Student: The target is a YCII-related domain-containing protein from Acidobacteriota, possibly just one domain of it: MLKADGLSWYAARNYIFAPKKPLVMSGYIFGILVRGPKWTPEETVETKKIQEGHMANINRLAQAGKLVLAGPFENGGARRGVFIFKVATLAEAQALTDTDPAVIAGRLRIELHRWSVPEGMLK

The starting binder is a nanobody: EVQLVESGGGVVQPGGSLRLSCAASGSTFNFLIPAWYRQAPGKQRELVALIFGDGDTISADSVKGRFTISRVNAKDTVYLQMNSLRPEDTALYYCYMAKSRRETFEAYWGQGTLVTVSS

The two are predicted to dock like this:
Amino acid sequence: MLKADGLSWYAARNYIFAPKKPLVMSGYIFGILVRGPKWTPEETVETKKIQEGHMANINRLAQAGKLVLAGPFENGGARRGVFIFKVATLAEAQALTDTDPAVIAGRLRIELHRWSVPEGMLK
Amino acid sequence: EVQLVESGGGVVQPGGSLRLSCAASGSTFNFLIPAWYRQAPGKQRELVALIFGDGDTISADSVKGRFTISRVNAKDTVYLQMNSLRPEDTALYYCYMAKSRRETFEAYWGQGTLVTVSS
């Protein structure tokens, strides 16, 4: 399926007239944050403490260079947000998600997928 | 299936040292991502330290400078060297390892080894 953007048309044109270099892809792990089995809607002292730990852990993983993007979805629901990890393997990303106090408490679960984008598209 | 065997826990005075070991079997150790966690009575389990295959590490702020995680791939073993122990380090310490499969991953836990720091 050919996309209608300018990149797709450039690729097709360049293929016809001259050899072109393939796109260089960068690999990431895409994480979808989902409500976990112990998630509750009520805000309590305990859920606030877990949320503070969650935010501190995001900062810890970002400072270590492992978590390169993190953000919540703005509309409510079972899907809470997205993490993008710059690590080589699903096991590395799994190990990082397991460090999160919200995951430990069962309030979040993170679904992990290998994800490729053209080099330079992020940052 | 990965099997984890922990050892090295015990009772120690404040300021003392302990070295925890966790031996893995049932998988190629090079592809495992090991970590140590701990849980004190009445508290949530927390990360202590994690080590990547390239030797890069992540540690809890409370143990930085005192605890060092390491791995010896030839022995299929991860270690936690704990120095300058404090009473607040008293906890059940768990070995953890993450393993990749093609499109999935698995996390494995040891049964824990008790560390008690008391005067």

How does it sit on the target?

Tutor: It lies mainly along the target's helical stretch from L90 to I104. Numbered sequentially, not by an antibody scheme, binder I33, L50, Y96 and A98 gather around target A95. CDR2 reaches target R60, A64 and K66, while framework residues meet target D98, T99, P101 and I104. All structures here are predicted, and each effect comes from comparing computed interface scores, not from measurement.

Student: What happens with the binder mutations F52I and Y96W?

Tutor: F52 rests against target K66, E92 and L96, and Y96 touches target A95 and hydrogen-bonds to D98. This design is far inferior by the score, with no reliable pose. Tryptophan may be too bulky, but this pair alone cannot tell us which mutation is responsible.

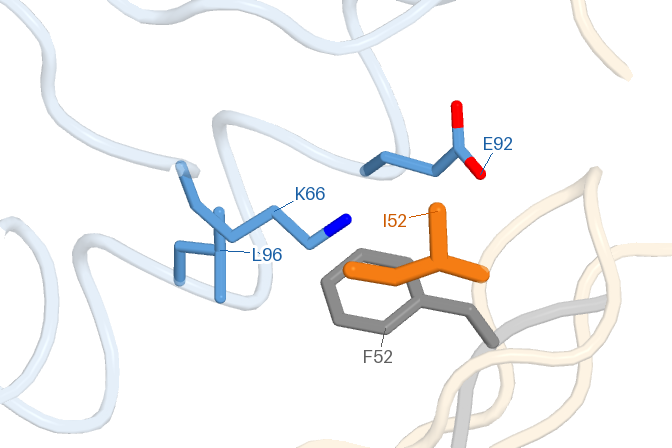
Binder F52I near target K66, E92 and L96, with the old side chain gray, the new one orange and target residues blue. In every panel, a dashed line is a polar contact in that particular model; the text counts only contacts that most of the models share.

Student: And A107S, in CDR3?

Tutor: A107 only grazes target D98. The modelled interaction is essentially unchanged. Serine grazes the same residue, so its hydroxyl probably finds little to do. The starting sequence remains the working design.

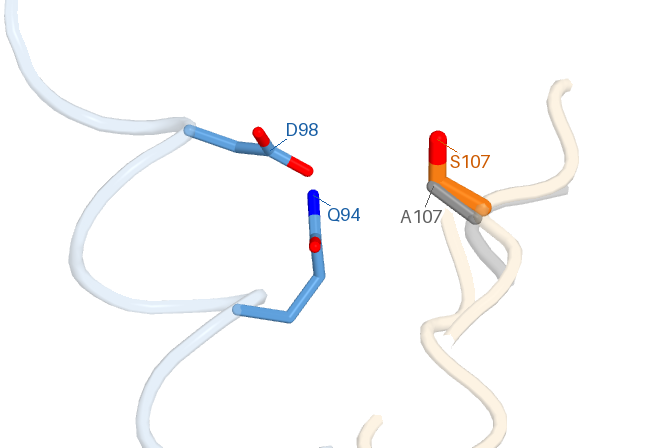
Binder A107S beside target Q94 and D98.

Student: What about L50Y with I58V?

Tutor: In CDR2, L50 sits against target A95, and I58 against target R60 and A64. The modelled interaction gets much weaker. No dependable pose emerges, so contacts cannot explain the loss, though tyrosine might crowd the helix.

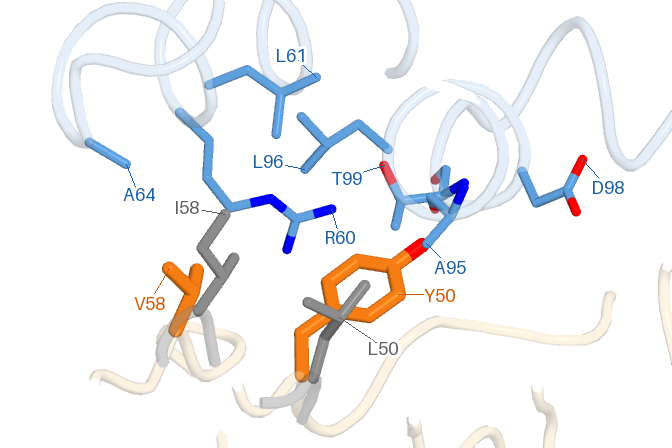
Binder L50Y and I58V overlaid on the earlier pose, near target R60, A64 and A95.

Student: How does I33S fare?

Tutor: I33, in CDR1, covers target A91, E92 and A95. The design is inferior by the score. Serine still touches target A91 and E92, and both it and binder G53 gain hydrogen bonds to E92, but its contact with A95 goes. The new bonds apparently do not repay the lost nonpolar packing.

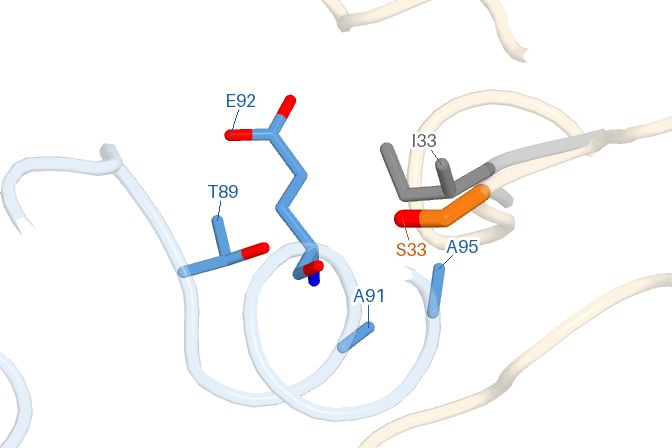
Binder I33S with target A91, E92 and A95.

Student: Y96V together with S100R?

Tutor: Both are in CDR3, where Y96 hydrogen-bonds to target D98 and S100 to the backbone of target A91. The modelled interaction weakens sharply, and the binder's placement is uncertain. Valine lacks the hydroxyl, and arginine may be too long for a close approach to the backbone; either could matter.

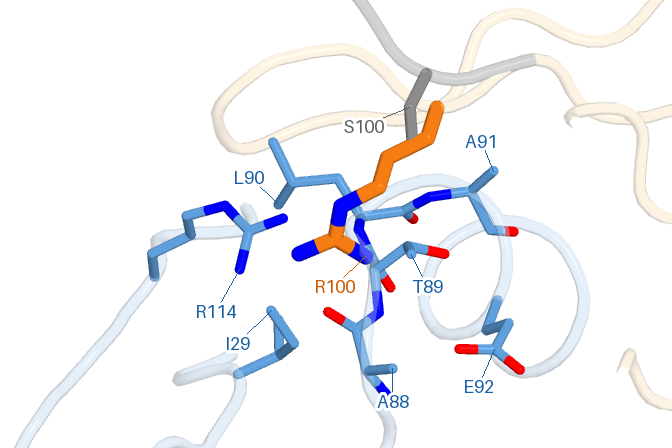
Binder S100R overlaid on the earlier pose, near target L90, A91 and R114.

Student: What does F52I do alone?

Tutor: It replaces the ring lying against target K66, E92 and L96. The design is about level by the score and is not kept. Isoleucine touches only K66, while binder G53 gains a backbone hydrogen bond to target E92. The ring seems dispensable, which points to Y96W, alone or in combination, as the earlier problem.

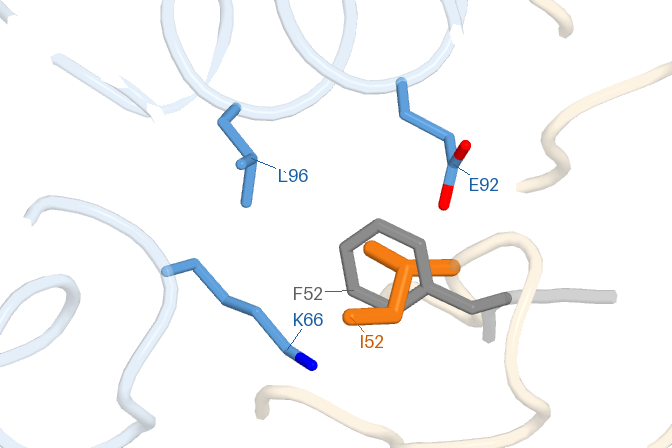
Binder F52I beside target K66, E92 and L96.

Student: And F52Y?

Tutor: This adds a hydroxyl to that same ring by target K66, E92 and L96. The design is far inferior by the score and has no trustworthy pose. Since isoleucine is tolerated, I infer that the site has little room for a longer side chain with a polar tip.

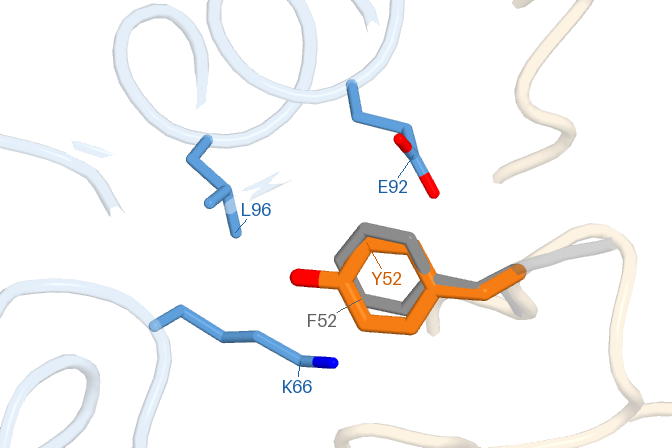
Binder F52Y overlaid on the earlier pose, with target K66, E92 and L96.

Student: What comes of S100D with F105A?

Tutor: S100 bonds to the backbone of target A91, and F105, also in CDR3, leans on target L90, Q94 and L112. The modelled interaction gets stronger, and this becomes the working design. D100 hydrogen-bonds to the backbone of target L90 and A91 and forms a salt bridge with R114. A105 still touches target L90 and Q94. Aspartate plausibly suits the start of this helix, where backbone NH groups lack partners, but neither mutation is tested alone.

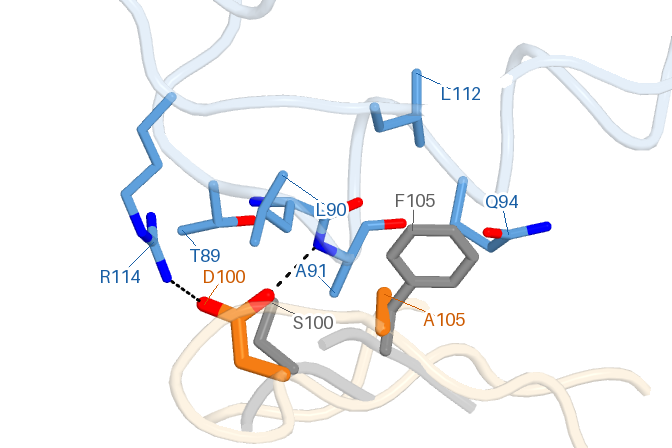
Binder S100D and F105A with target L90, A91, Q94, L112 and R114.

Student: From there, F52N and Y96F?

Tutor: F52 contacts target K66, E92 and L96, and Y96 now hydrogen-bonds to both target D98 and the A95 backbone. The design is greatly inferior by the score, with no settled pose. Losing the tyrosine hydroxyl may hurt, as may making position 52 polar.

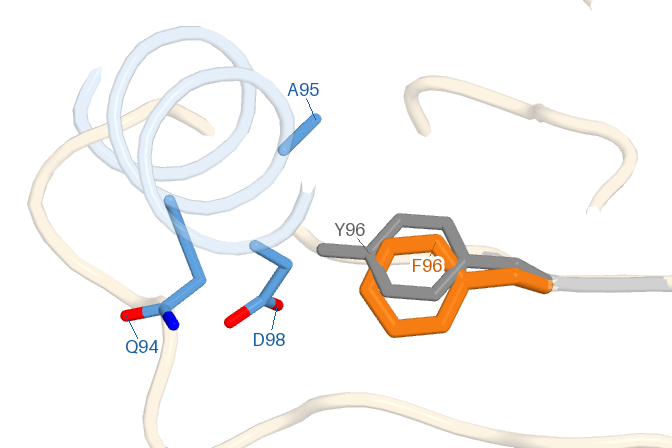
Binder Y96F overlaid on the earlier pose, near target Q94, A95 and D98.

Student: What about I33T?

Tutor: In the working design, I33 touches target A91 and E92. The new design is superior by the score, so T33 is carried forward. Threonine reaches target A95 as well, and binder A98 picks up target Q94. Unlike serine, threonine keeps isoleucine's branch near the backbone, so a compact, branched shape may fit this helix best.

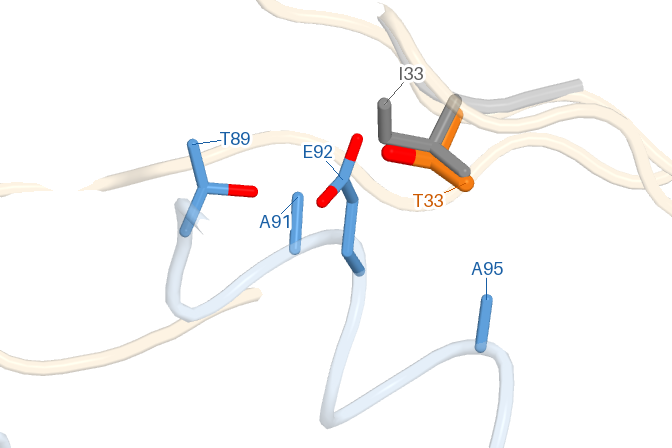
Binder I33T beside target A91, E92 and A95.

Student: And I58Y with K99R?

Tutor: I58 lies against target R60 and A64, while K99 in CDR3 just brushes target A91. The modelled interaction gets weaker. Y58 hydrogen-bonds to target R60 and touches T99 but leaves A64, and R99 finds no lasting partner. Binder T33 also loses target A91 and A95, suggesting that the new contacts come at the expense of the central fit.

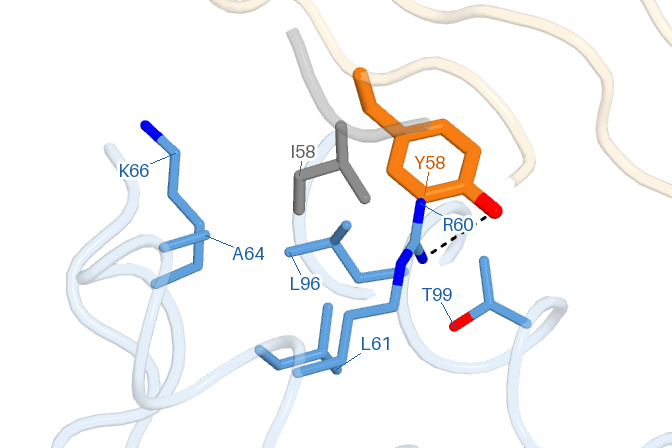
Binder I58Y with target R60, A64 and T99.

Student: Suppose I58Y is paired with F52Y?

Tutor: The old side chains cover target R60 and A64, and K66, E92 and L96, respectively. The design is far inferior by the score and cannot be placed reliably. F52Y alone has a similar effect earlier, so it may be sufficient here.

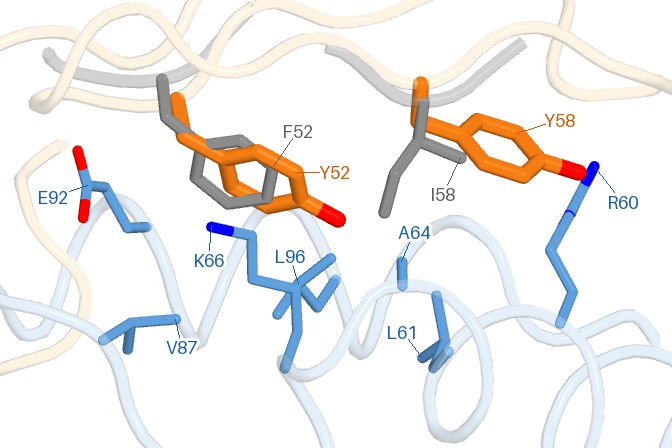
Binder F52Y and I58Y overlaid on the earlier pose, near target R60, A64, K66 and E92.

Student: How about L50S and I58M?

Tutor: L50 meets target A95, and I58 meets target R60 and A64. The modelled interaction becomes much weaker, leaving no convincing pose. Serine could leave a gap over the helix, and flexible methionine could pack less well, but their effects cannot be separated.

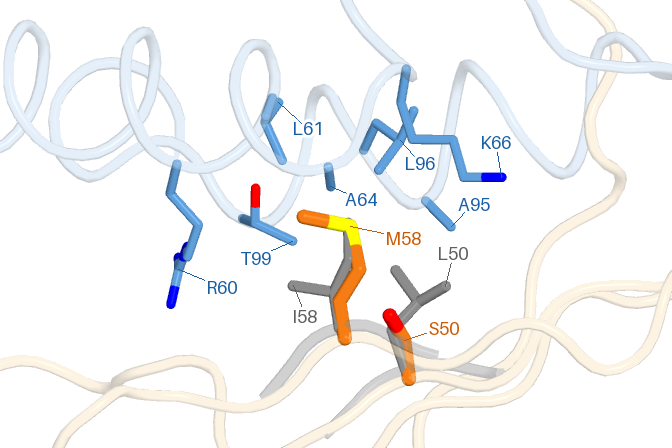
Binder L50S and I58M overlaid on the earlier pose, with target R60, A64 and A95.

Student: T33R with D100F?

Tutor: T33 nestles against target A91, E92 and A95, and D100 bonds to the backbone of target L90 and A91. By the score this is far inferior, and its pose is unresolved. Arginine may not fit so near the helix, and a phenylalanine side chain cannot supply aspartate's hydrogen bonds.

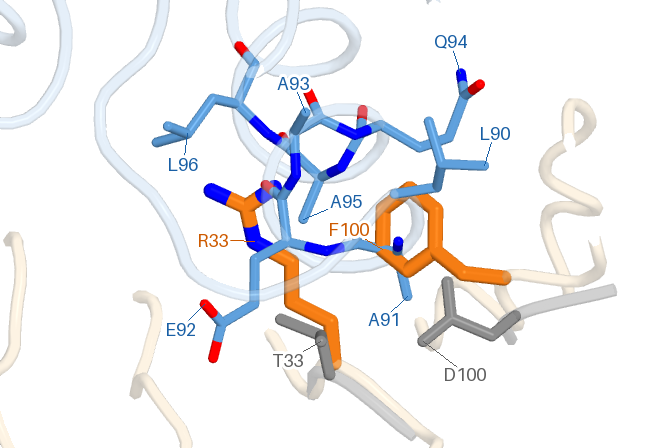
Binder T33R and D100F overlaid on the earlier pose, along target L90 to L96.

Student: What do F52E and Y96V give?

Tutor: F52 adjoins target K66, E92 and L96, while Y96 engages target A95 and D98. The modelled interaction gets far weaker, without a credible pose. Glutamate might pair with target K66, but it could also be repelled by E92. Y96V, shared with another much weaker prediction, is just as suspect.

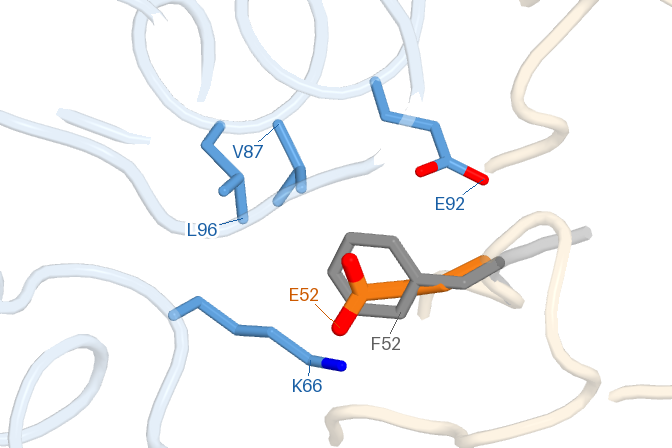
Binder F52E overlaid on the earlier pose, near target K66, E92 and L96.

Student: And leucine at both, F52L and Y96L?

Tutor: Again, the first ring touches target K66, E92 and L96, and the second target A95 and D98. The design is far inferior by the score. Binder L52 retains K66 and E92, but the binder's new L96 has no stable contact, and T33 loses target A91 and A95. Removing the tyrosine's packing and hydrogen bond looks the likelier cause.

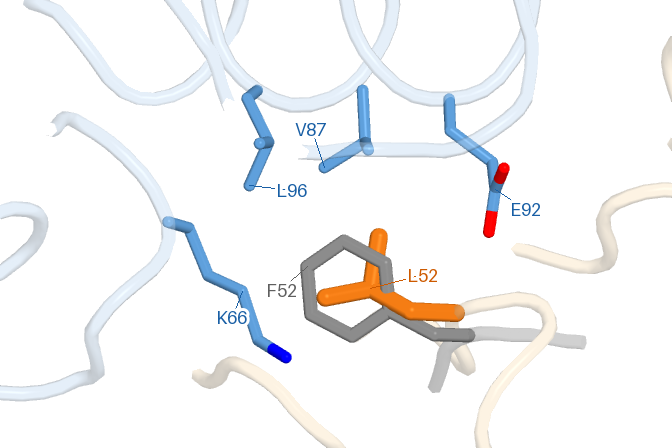
Binder F52L with target K66, V87, E92 and L96.

Student: What about F52L with R102G?

Tutor: F52 has those same neighbours, and R102 in CDR3 hydrogen-bonds through its backbone to target R114. The modelled interaction gets stronger, and both mutations enter the working design. L52 touches target K66 and E92, and G102 keeps the backbone bond. Binder D54 gains a salt bridge to target K66, and binder L50 reaches target L96. Leucine may let CDR2 settle closer, and glycine may relieve repulsion from target R114, but the credit cannot be divided. The result also adds to the suspicion of Y96L.

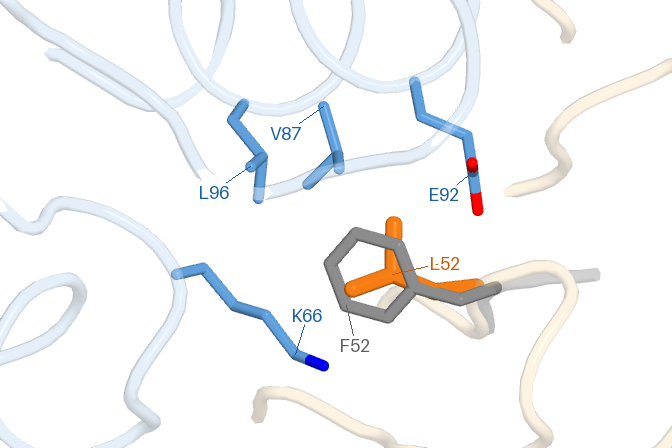
Binder F52L among target K66, V87, E92 and L96.

Student: And L52H with S59L?

Tutor: L52 rests on target K66 and E92, and S59 in CDR2 scarcely reaches target R60. The design is much inferior by the score, with no reliable pose to explain why. Histidine would fit a pattern of polar residues faring poorly at position 52, though S59L may contribute.

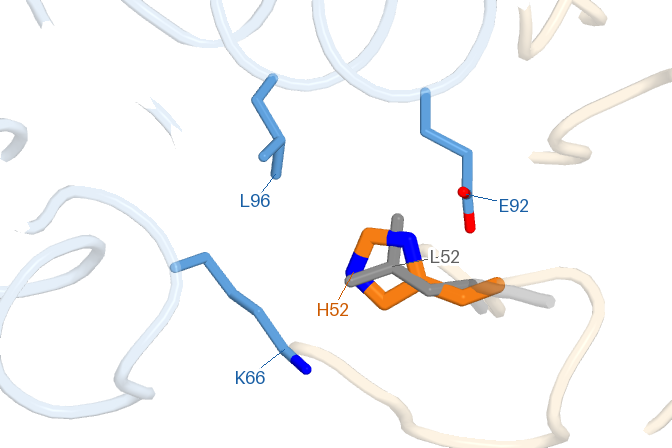
Binder L52H overlaid on the earlier pose, beside target K66, E92 and L96.

Student: Which design is best overall?

Tutor: The one carrying I33T, F52L, S100D, R102G and F105A. It is far superior to the start by the score, and its interface is predicted with confidence. Its sequence is: EVQLVESGGGVVQPGGSLRLSCAASGSTFNFLTPAWYRQAPGKQRELVALILGDGDTISADSVKGRFTISRVNAKDTVYLQMNSLRPEDTALYYCYMAKDRGETAEAYWGQGTLVTVSS

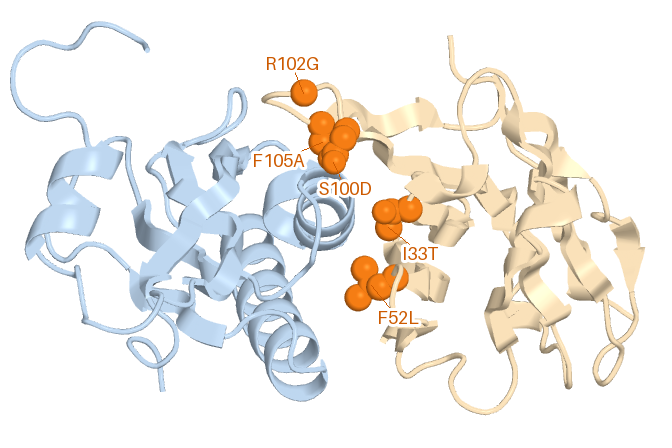
The final complex, with the target pale blue, the binder pale orange and side chains that differ from the start as orange spheres.

Student: So what does this target want from a binder?

Tutor: The predictions favor a close fit around target A95: compact, branched threonine at binder position 33, leucine at 50, and tyrosine at 96 bonding to target D98. Every design replacing L50 or Y96 is far inferior by the score, although each also carries another mutation.

At the start of that helix, they favor aspartate at binder position 100, facing the target's backbone and R114, in company with small residues at 102 and 105. In CDR2, they favor nonpolar side chains such as leucine at 52 and isoleucine at 58, with D54 and D56 pairing with target K66. Framework Y37 and Q44 add hydrogen bonds to the target's backbone, though neither is varied.

The predictions argue most directly against tyrosine at binder position 52 and serine at 33. Less certainly, because the evidence comes from paired mutations, they disfavor other polar residues at 52 and bulky ones at 33, 58 and 100.